# Designing a minibinder against a Rhizobium winged helix-turn-helix protein

The target is a winged helix-turn-helix domain-containing protein from Rhizobium.

Target sequence: MSFDEKPVRIDVVPKFKLTVDHSAHAVWVDHPTGSKVLNLTRMEFKLVDCMARHPGRMYERDELIAYCCPESETLHRTIDSHMSNLRSELAAAGARCLLVTVWGSGYKLDIETGVYFVSPRG

Starting minibinder: QLISIELVIGLETEKYRLLFIIRIGKFAIKVFFRKKYKTYSLKVYRNGNPYEIFEAKSEEDLIEGLPKLVKELVEEELQ

The two are predicted to dock like this:
């Protein structure tokens, strides 16, 4: 059975769907031309999981450190390094625009072109 | 000509105003002012397709960040 995604003739359907699946420990992107699993480190999986639960919410670097690395002294450069890898993986999936950089502040997931699903933890 | 800049006049809605477009080869940066949040949205297109999005929370952040973005895209285009 083929995956039925209806052709979009109006702008009410987002162009990208990003899924965080805790059962598979995987993140992938679906778009009109295909699907691609992202190759993320454990930290990058945590960062995507955090942001995908509140799409469009801007997260400051200190917030991301506190949620994902609560007991370590993680520098802003370390978070930026992980986000750079995430951006590269999104770019390989044709979805680079989903990760929005807010200059001087942090990051968020774009909700104009992206829809996000996070599976229950198993 | 590698870089061109288009000042945009009269493209304004109730929610945002398109201020200008910077074109760098296959890239275009469209810079919007968002009225509700009083912030700037920079939407980068590559060969006409959505490529990357940045936000600047103030004019100061825009002035600081935009030249760096331009430099990065010029370097990418020249590779």
């Amino acid at each position: 059975m083929s995956f039925d995604e209806k052709p979009v003739r109006i702008d009410v359907v987002p162009k990208f769907k990003l899924t965080v699946d805790h059962s598979a420990h995987a993140v992938w992107v679906d778009h009109p031309t295909g699907s691609k699993v992202l190759n993320l480190t454990r930290m990058e999986f945590k960062l995507v999981d955090c942001m995908a639960r509140h799409p469009g919410r801007m997260y400051e670097r200190d917030e991301l450190i506190a949620y994902c690395c609560p007991e370590s002294e993680t520098l802003h450069r370390t978070i930026d390094s992980h986000m750079s890898n995430l951006r590269s993986e999104l770019a390989a999936a044709g979805a680079r625009c989903l990760l929005v950089t807010v200059w001087g502040s942090g990051y968020k997931l774009d909700i104009e072109t992206g829809v996000y699903f996070v599976s229950p933890r198993g | 000509q590698l870089i061109s800049i288009e000042l945009v006049i009269g493209l304004e809605t109730e929610k945002y105003r398109l201020l200008f477009i910077i074109r760098i080869g296959k890239f275009a940066i469209k810079v919007f002012f968002r009225k509700k949040y009083k912030t700037y949205s920079l939407k980068v297109y590559r060969n006409g397709n959505p490529y990357e999005i940045f936000e600047a929370k103030s004019e100061e952040d825009l002035i600081e960040g935009l030249p760096k973005l331009v430099k990065e895209l010029v370097e990418e285009e020249l590779q």

All structures and changes in binding described here are computed predictions, not laboratory measurements.

## The binder's helix and fifth strand

Step 1 combines F54->E, D61->E and L69->K. Binder F54, on strand 5, rests against target T101 and W103; in the helix, L69 contacts W103 and D61 grazes it. The combination is predicted to be severely deleterious, and the starting design remains the parent, the best design so far. The variant cannot be placed reliably on the target. Putting charges where two hydrophobic side chains met the tryptophan is a likely cause.

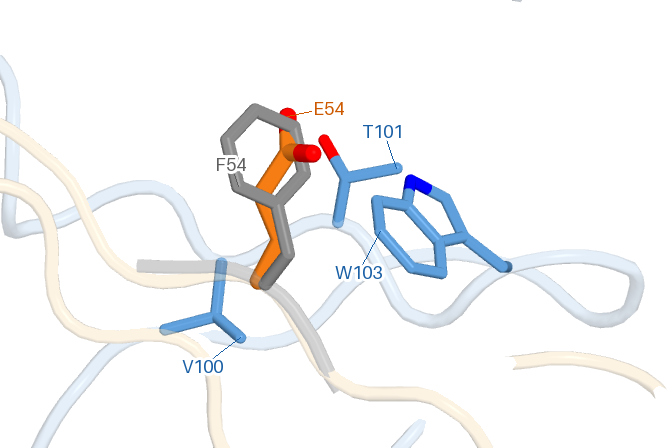
F54->E near target V100, T101 and W103, with the old side chain gray, the new one orange and target residues blue. Only one of the repeated predictions is pictured each time, with dashes for its possible hydrogen bonds; the text follows the consensus of the predictions, so the two can differ.

Step 2 makes E55->A, D61->P and L62->R. Binder E55 forms backbone hydrogen bonds with target T101 and W103, contacts V102 and makes a salt bridge with K108, while binder D61 and L62 only brush W103. The modelled interface deteriorates sharply, so the parent stays. No dependable binding mode emerges. The missing carboxylate, a proline in the helix or the new positive charge could each be responsible.

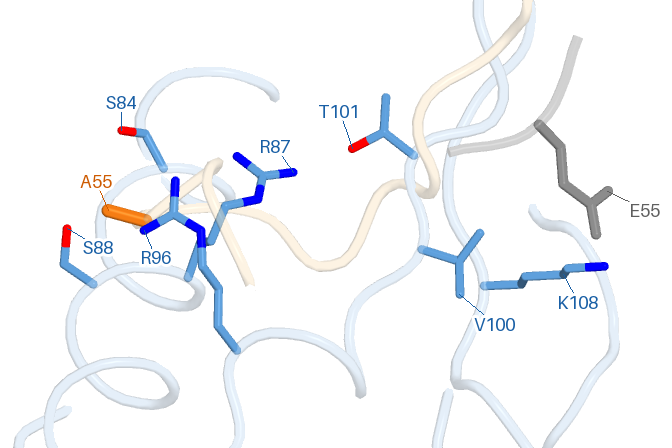
E55->A with target V100, T101 and K108 among the surrounding residues.

Step 3, I63->R, changes a helix residue with no lasting target contact. It is predicted to be neutral and is not kept. The arginine also finds no steady partner, which probably explains the indifference.

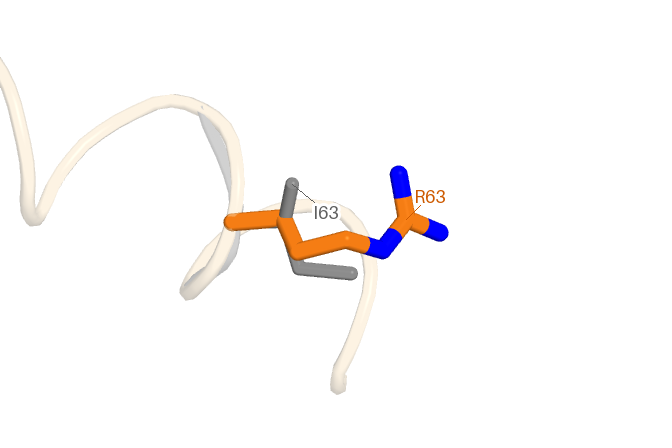
I63->R, with no target residue close enough to show.

Step 4 tries K71->A at another helix position without a stable contact. The mutation is predicted to be tolerated, with no gain, and the parent is unchanged. Alanine likewise stays clear of the target.

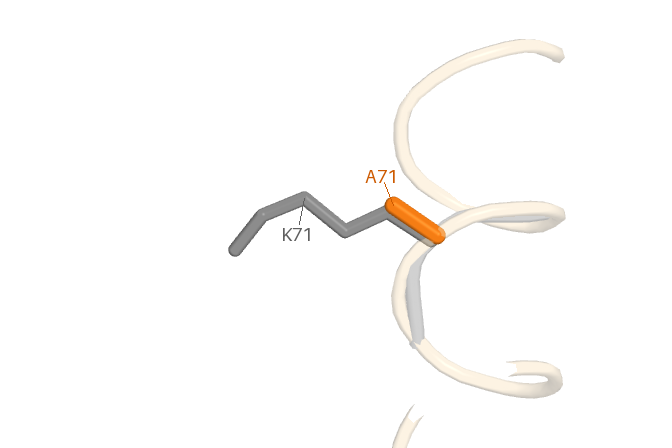
K71->A, with no target residue in range.

## Facing the target's N-terminal region

Step 5 introduces L11->V in a binder loop, R23->Y in strand 2 and F32->L in strand 3. None of the old residues touches the target consistently. The modelled interface improves, and this variant becomes the parent. Binder Y23 lies against target F3 and K6, and binder K30 reaches target P7. Binder L32, T13 and L18 gather around target I10, with V11 at the fringe. Covering these largely nonpolar groups probably helps, though the credit cannot be divided among the mutations.

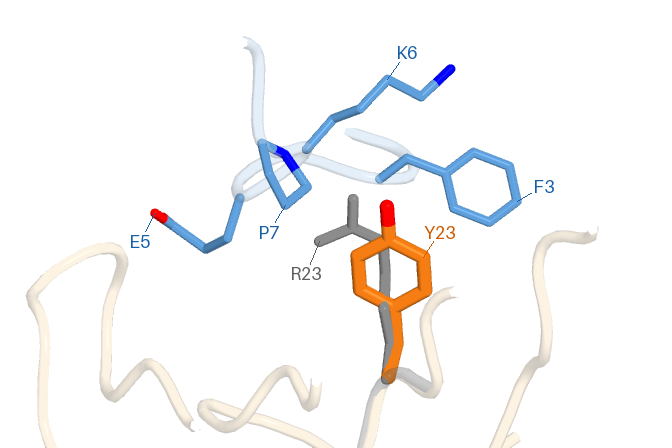
R23->Y beside target F3, E5, K6 and P7.

Step 6 is P50->L on strand 5, where the proline contacts target K15 and C97. The change is predicted to be beneficial and is carried forward. Leucine keeps only the C97 contact, and binder K30 leaves target P7, so the contacts do not explain the gain. One possibility is that leucine, with its backbone NH and greater freedom, suits a strand better than proline.

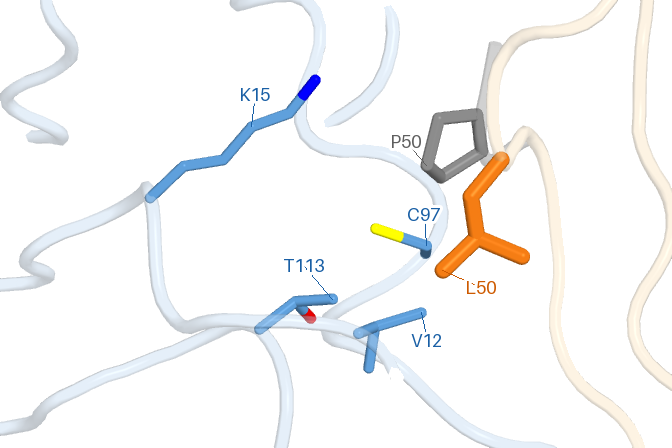
P50->L among target V12, K15, C97 and T113.

## Along the paired strands

Step 7 pairs Y16->M with E52->Y. Binder Y16, on strand 2, leans on target E112 and hydrogen-bonds to it. Binder E52, on strand 5, forms salt bridges with target R87 and R96. The pair is predicted to be highly damaging and is dropped. M16 has no steady contact, Y52 merely lies against R96, and binder L18 leaves target I10. Losing polar partners at both sites is the likely cost.

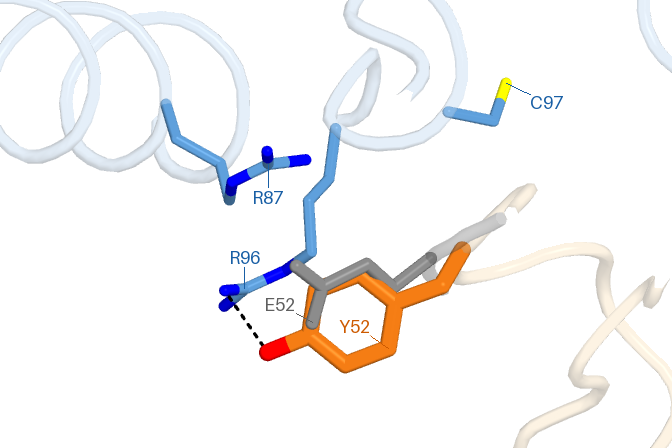
E52->Y near target R87, R96 and C97.

Step 8 makes K43->H, Y45->M and E52->F. On strand 4, binder K43 pairs with target E112 and Y45 skims target V12; binder E52 bridges the two arginines. The modelled interface deteriorates greatly, leaving the parent in place. H43 and M45 make no lasting contacts, and F52 rests on target R87. The binder shifts, separating its Y16 from E112 and its I53 from target D110. The lost salt bridges may have held it in position.

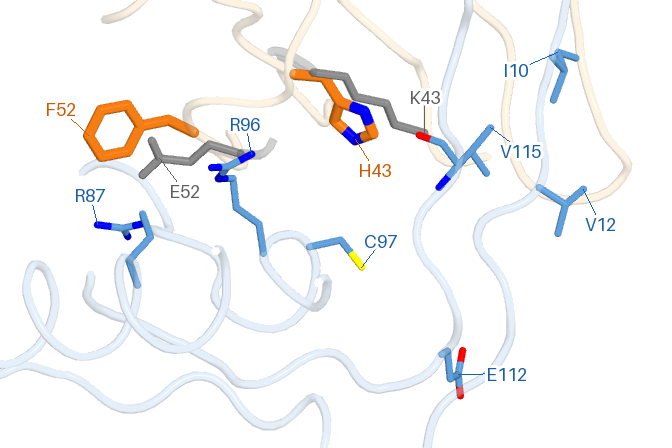
E52->F and K43->H, with target R87, R96 and E112 among the residues shown.

Step 9 combines I3->V, Y51->W and E55->L. Binder I3, on strand 1, has no steady contact. Binder Y51 lies along target R96 and shares a backbone hydrogen bond with C97, and binder E55 pairs with target K108. This set is predicted to be deleterious and is not adopted. V3 stays out of the interface, W51 reproduces the tyrosine's contacts, and L55 keeps the backbone bonds and the V102 contact. The lost K108 salt bridge is therefore the main suspect.

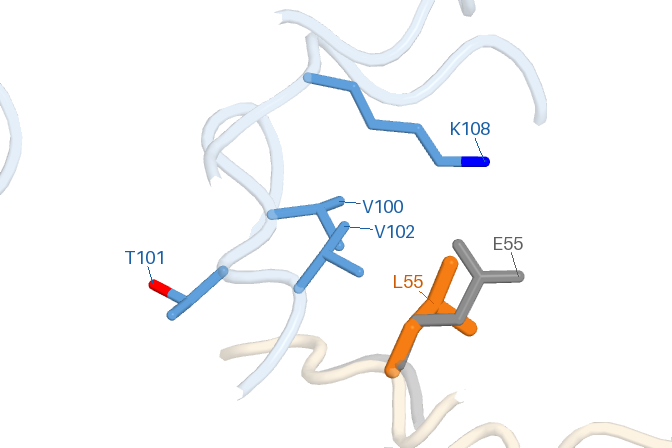
E55->L beside target V100, T101, V102 and K108.

## Target W103 and the nearby charges

Step 10, G65->F, replaces a helix glycine that is only marginally in contact with target W103. The modelled interface deteriorates, and the glycine is retained. Binder F65, D61 and K68 now meet W103, but L42, F54 and A56 lose it. The added bulk seems to draw the tryptophan away from the binder's sheet and toward its helix.

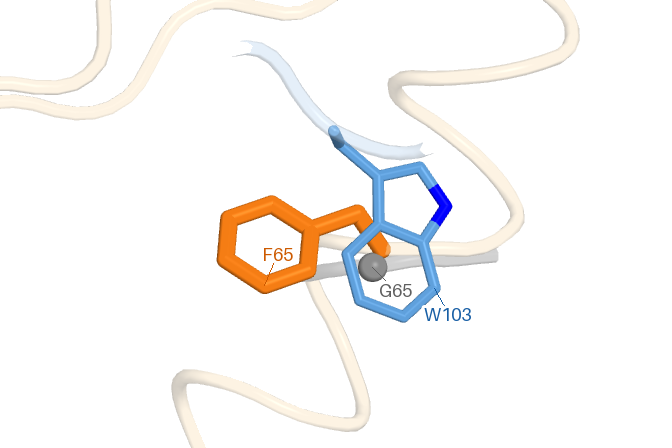
G65->F next to target W103.

Step 11 tests E55->K alone, reversing the binder charge that faces target K108. It is predicted to be strongly deleterious, and the parent stands. K55 keeps the backbone bonds and touches target V100 and V102, but the salt bridge is gone. Binder Y16 and L18 also release target E112 and I10. Together with the alanine and leucine variants, this suggests that the negative charge matters in addition to strand pairing.

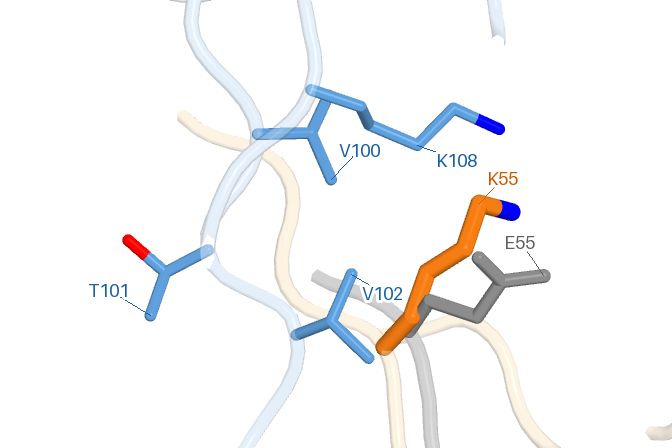
E55->K near target V100, T101, V102 and K108.

Step 12 applies E52->R to the binder glutamate between target R87 and R96. The prediction is that it is very damaging, so it is discarded. R52 sits against the like charge of R87, and binder Y16 and K43 both lose target E112. Tyrosine, phenylalanine and arginine all forfeit the salt bridges at position 52, the likely common cause of their poor outcomes.

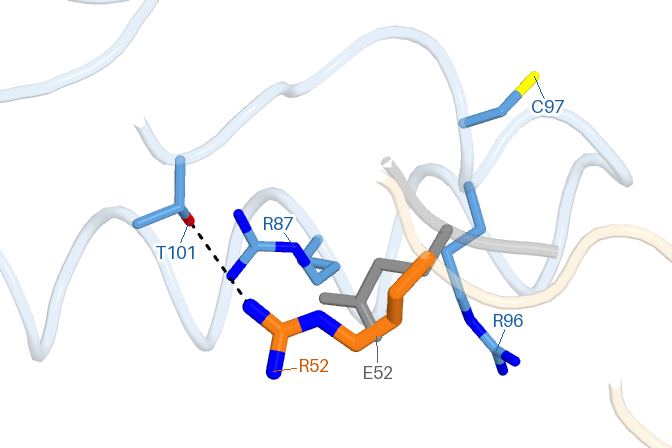
E52->R with target R87, R96, C97 and T101.

Step 13 joins L42->S and G65->D. Binder L42, on strand 4, sits against target W103, which G65 hardly reaches. The pair is predicted to be deleterious and is not kept. Binder S42, D65 and L66 all touch W103, while A56 loses it and L18 leaves target I10. Polar groups probably make poorer neighbours for the ring, and position 65 may have little room for a side chain.

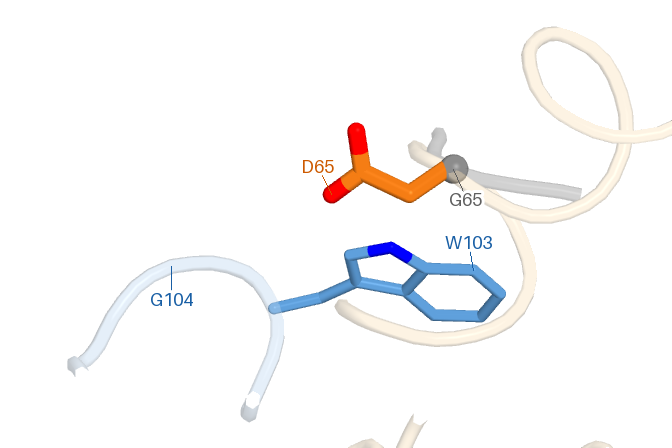
G65->D beside target W103 and G104.

Step 14 is L62->N, at a helix position that just brushes target W103. The modelled interface deteriorates drastically, and the parent is retained. As in the variant containing L62->R, no reliable complex is found. So light a contact hardly explains this; the leucine may instead hold the binder's helix against its sheet.

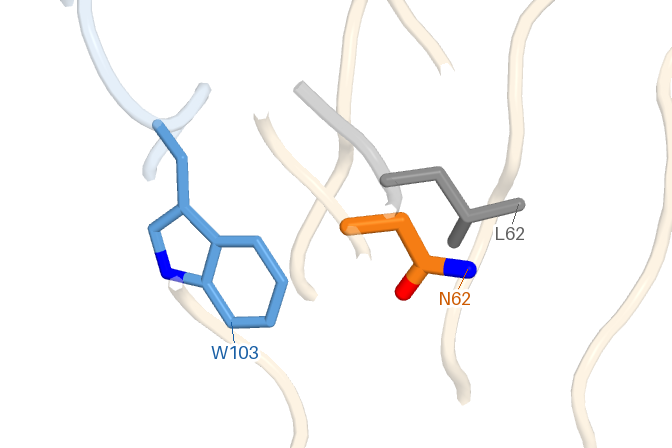
L62->N near target W103.

## The rim of the interface

Step 15, Y16->K, replaces the binder tyrosine that hydrogen-bonds to target E112. It is predicted to be neutral, and tyrosine stays. K16 forms a salt bridge with E112, although the binder shifts and its L18 leaves target I10. One polar interaction apparently substitutes for another, something methionine could not offer in step 7.

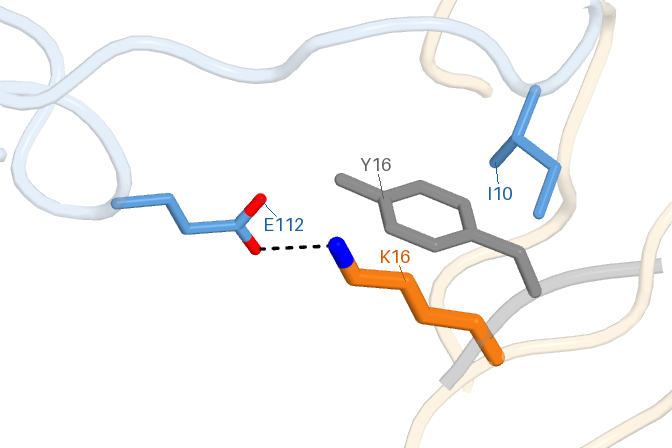
Y16->K with target I10 and E112.

Step 16 makes K57->Y and E77->V. Binder K57, in the loop after strand 5, contacts target V102; E77, in the helix, has no steady partner. The pair is predicted to be advantageous and is adopted. Y57 spans target M58 and V102, while V77 remains outside the interface. Binder E55 gains target V100, and binder L66 meets W103 as A56 leaves it. The ring's wider hydrophobic coverage is a plausible reason, though neither mutation is tested alone.

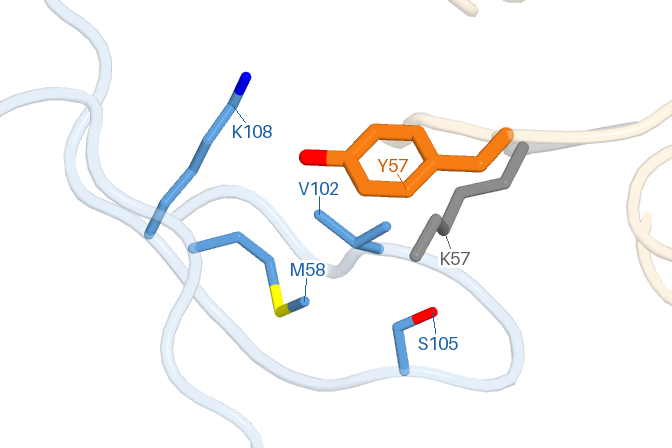
K57->Y among target M58, V102, S105 and K108.

## What the target asks of a binder

The best design comes from step 16 and carries L11->V, R23->Y, F32->L, P50->L, K57->Y and E77->V. Its interface is modelled with confidence and is predicted to be much better than the starting one.

Final minibinder: QLISIELVIGVETEKYRLLFIIYIGKFAIKVLFRKKYKTYSLKVYRNGNLYEIFEAYSEEDLIEGLPKLVKELVEEVLQ

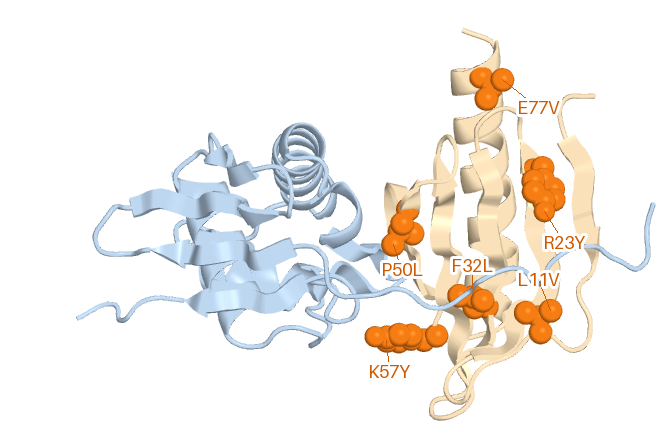
The final complex, with the target pale blue, the binder pale orange and the mutated side chains as orange spheres.

The predictions favor a binder strand that pairs with the target's backbone at C97, T101 and W103, with leucine rather than proline at binder position 50. That strand should carry glutamate at 52, facing target R87 and R96, and at 55, facing target K108. Target E112 is served by binder K43 and by tyrosine or lysine at 16.

The favored designs surround target W103 with binder L42, F54, L66 and L69, keeping glycine at 65 and leucine at 62. Nonpolar cover for target I10 (binder L18 and L32) and for M58 and V102 (binder Y57) accompanies predicted gains. The models argue against removing or reversing the paired charges, making the tryptophan's surroundings polar, or crowding it from position 65.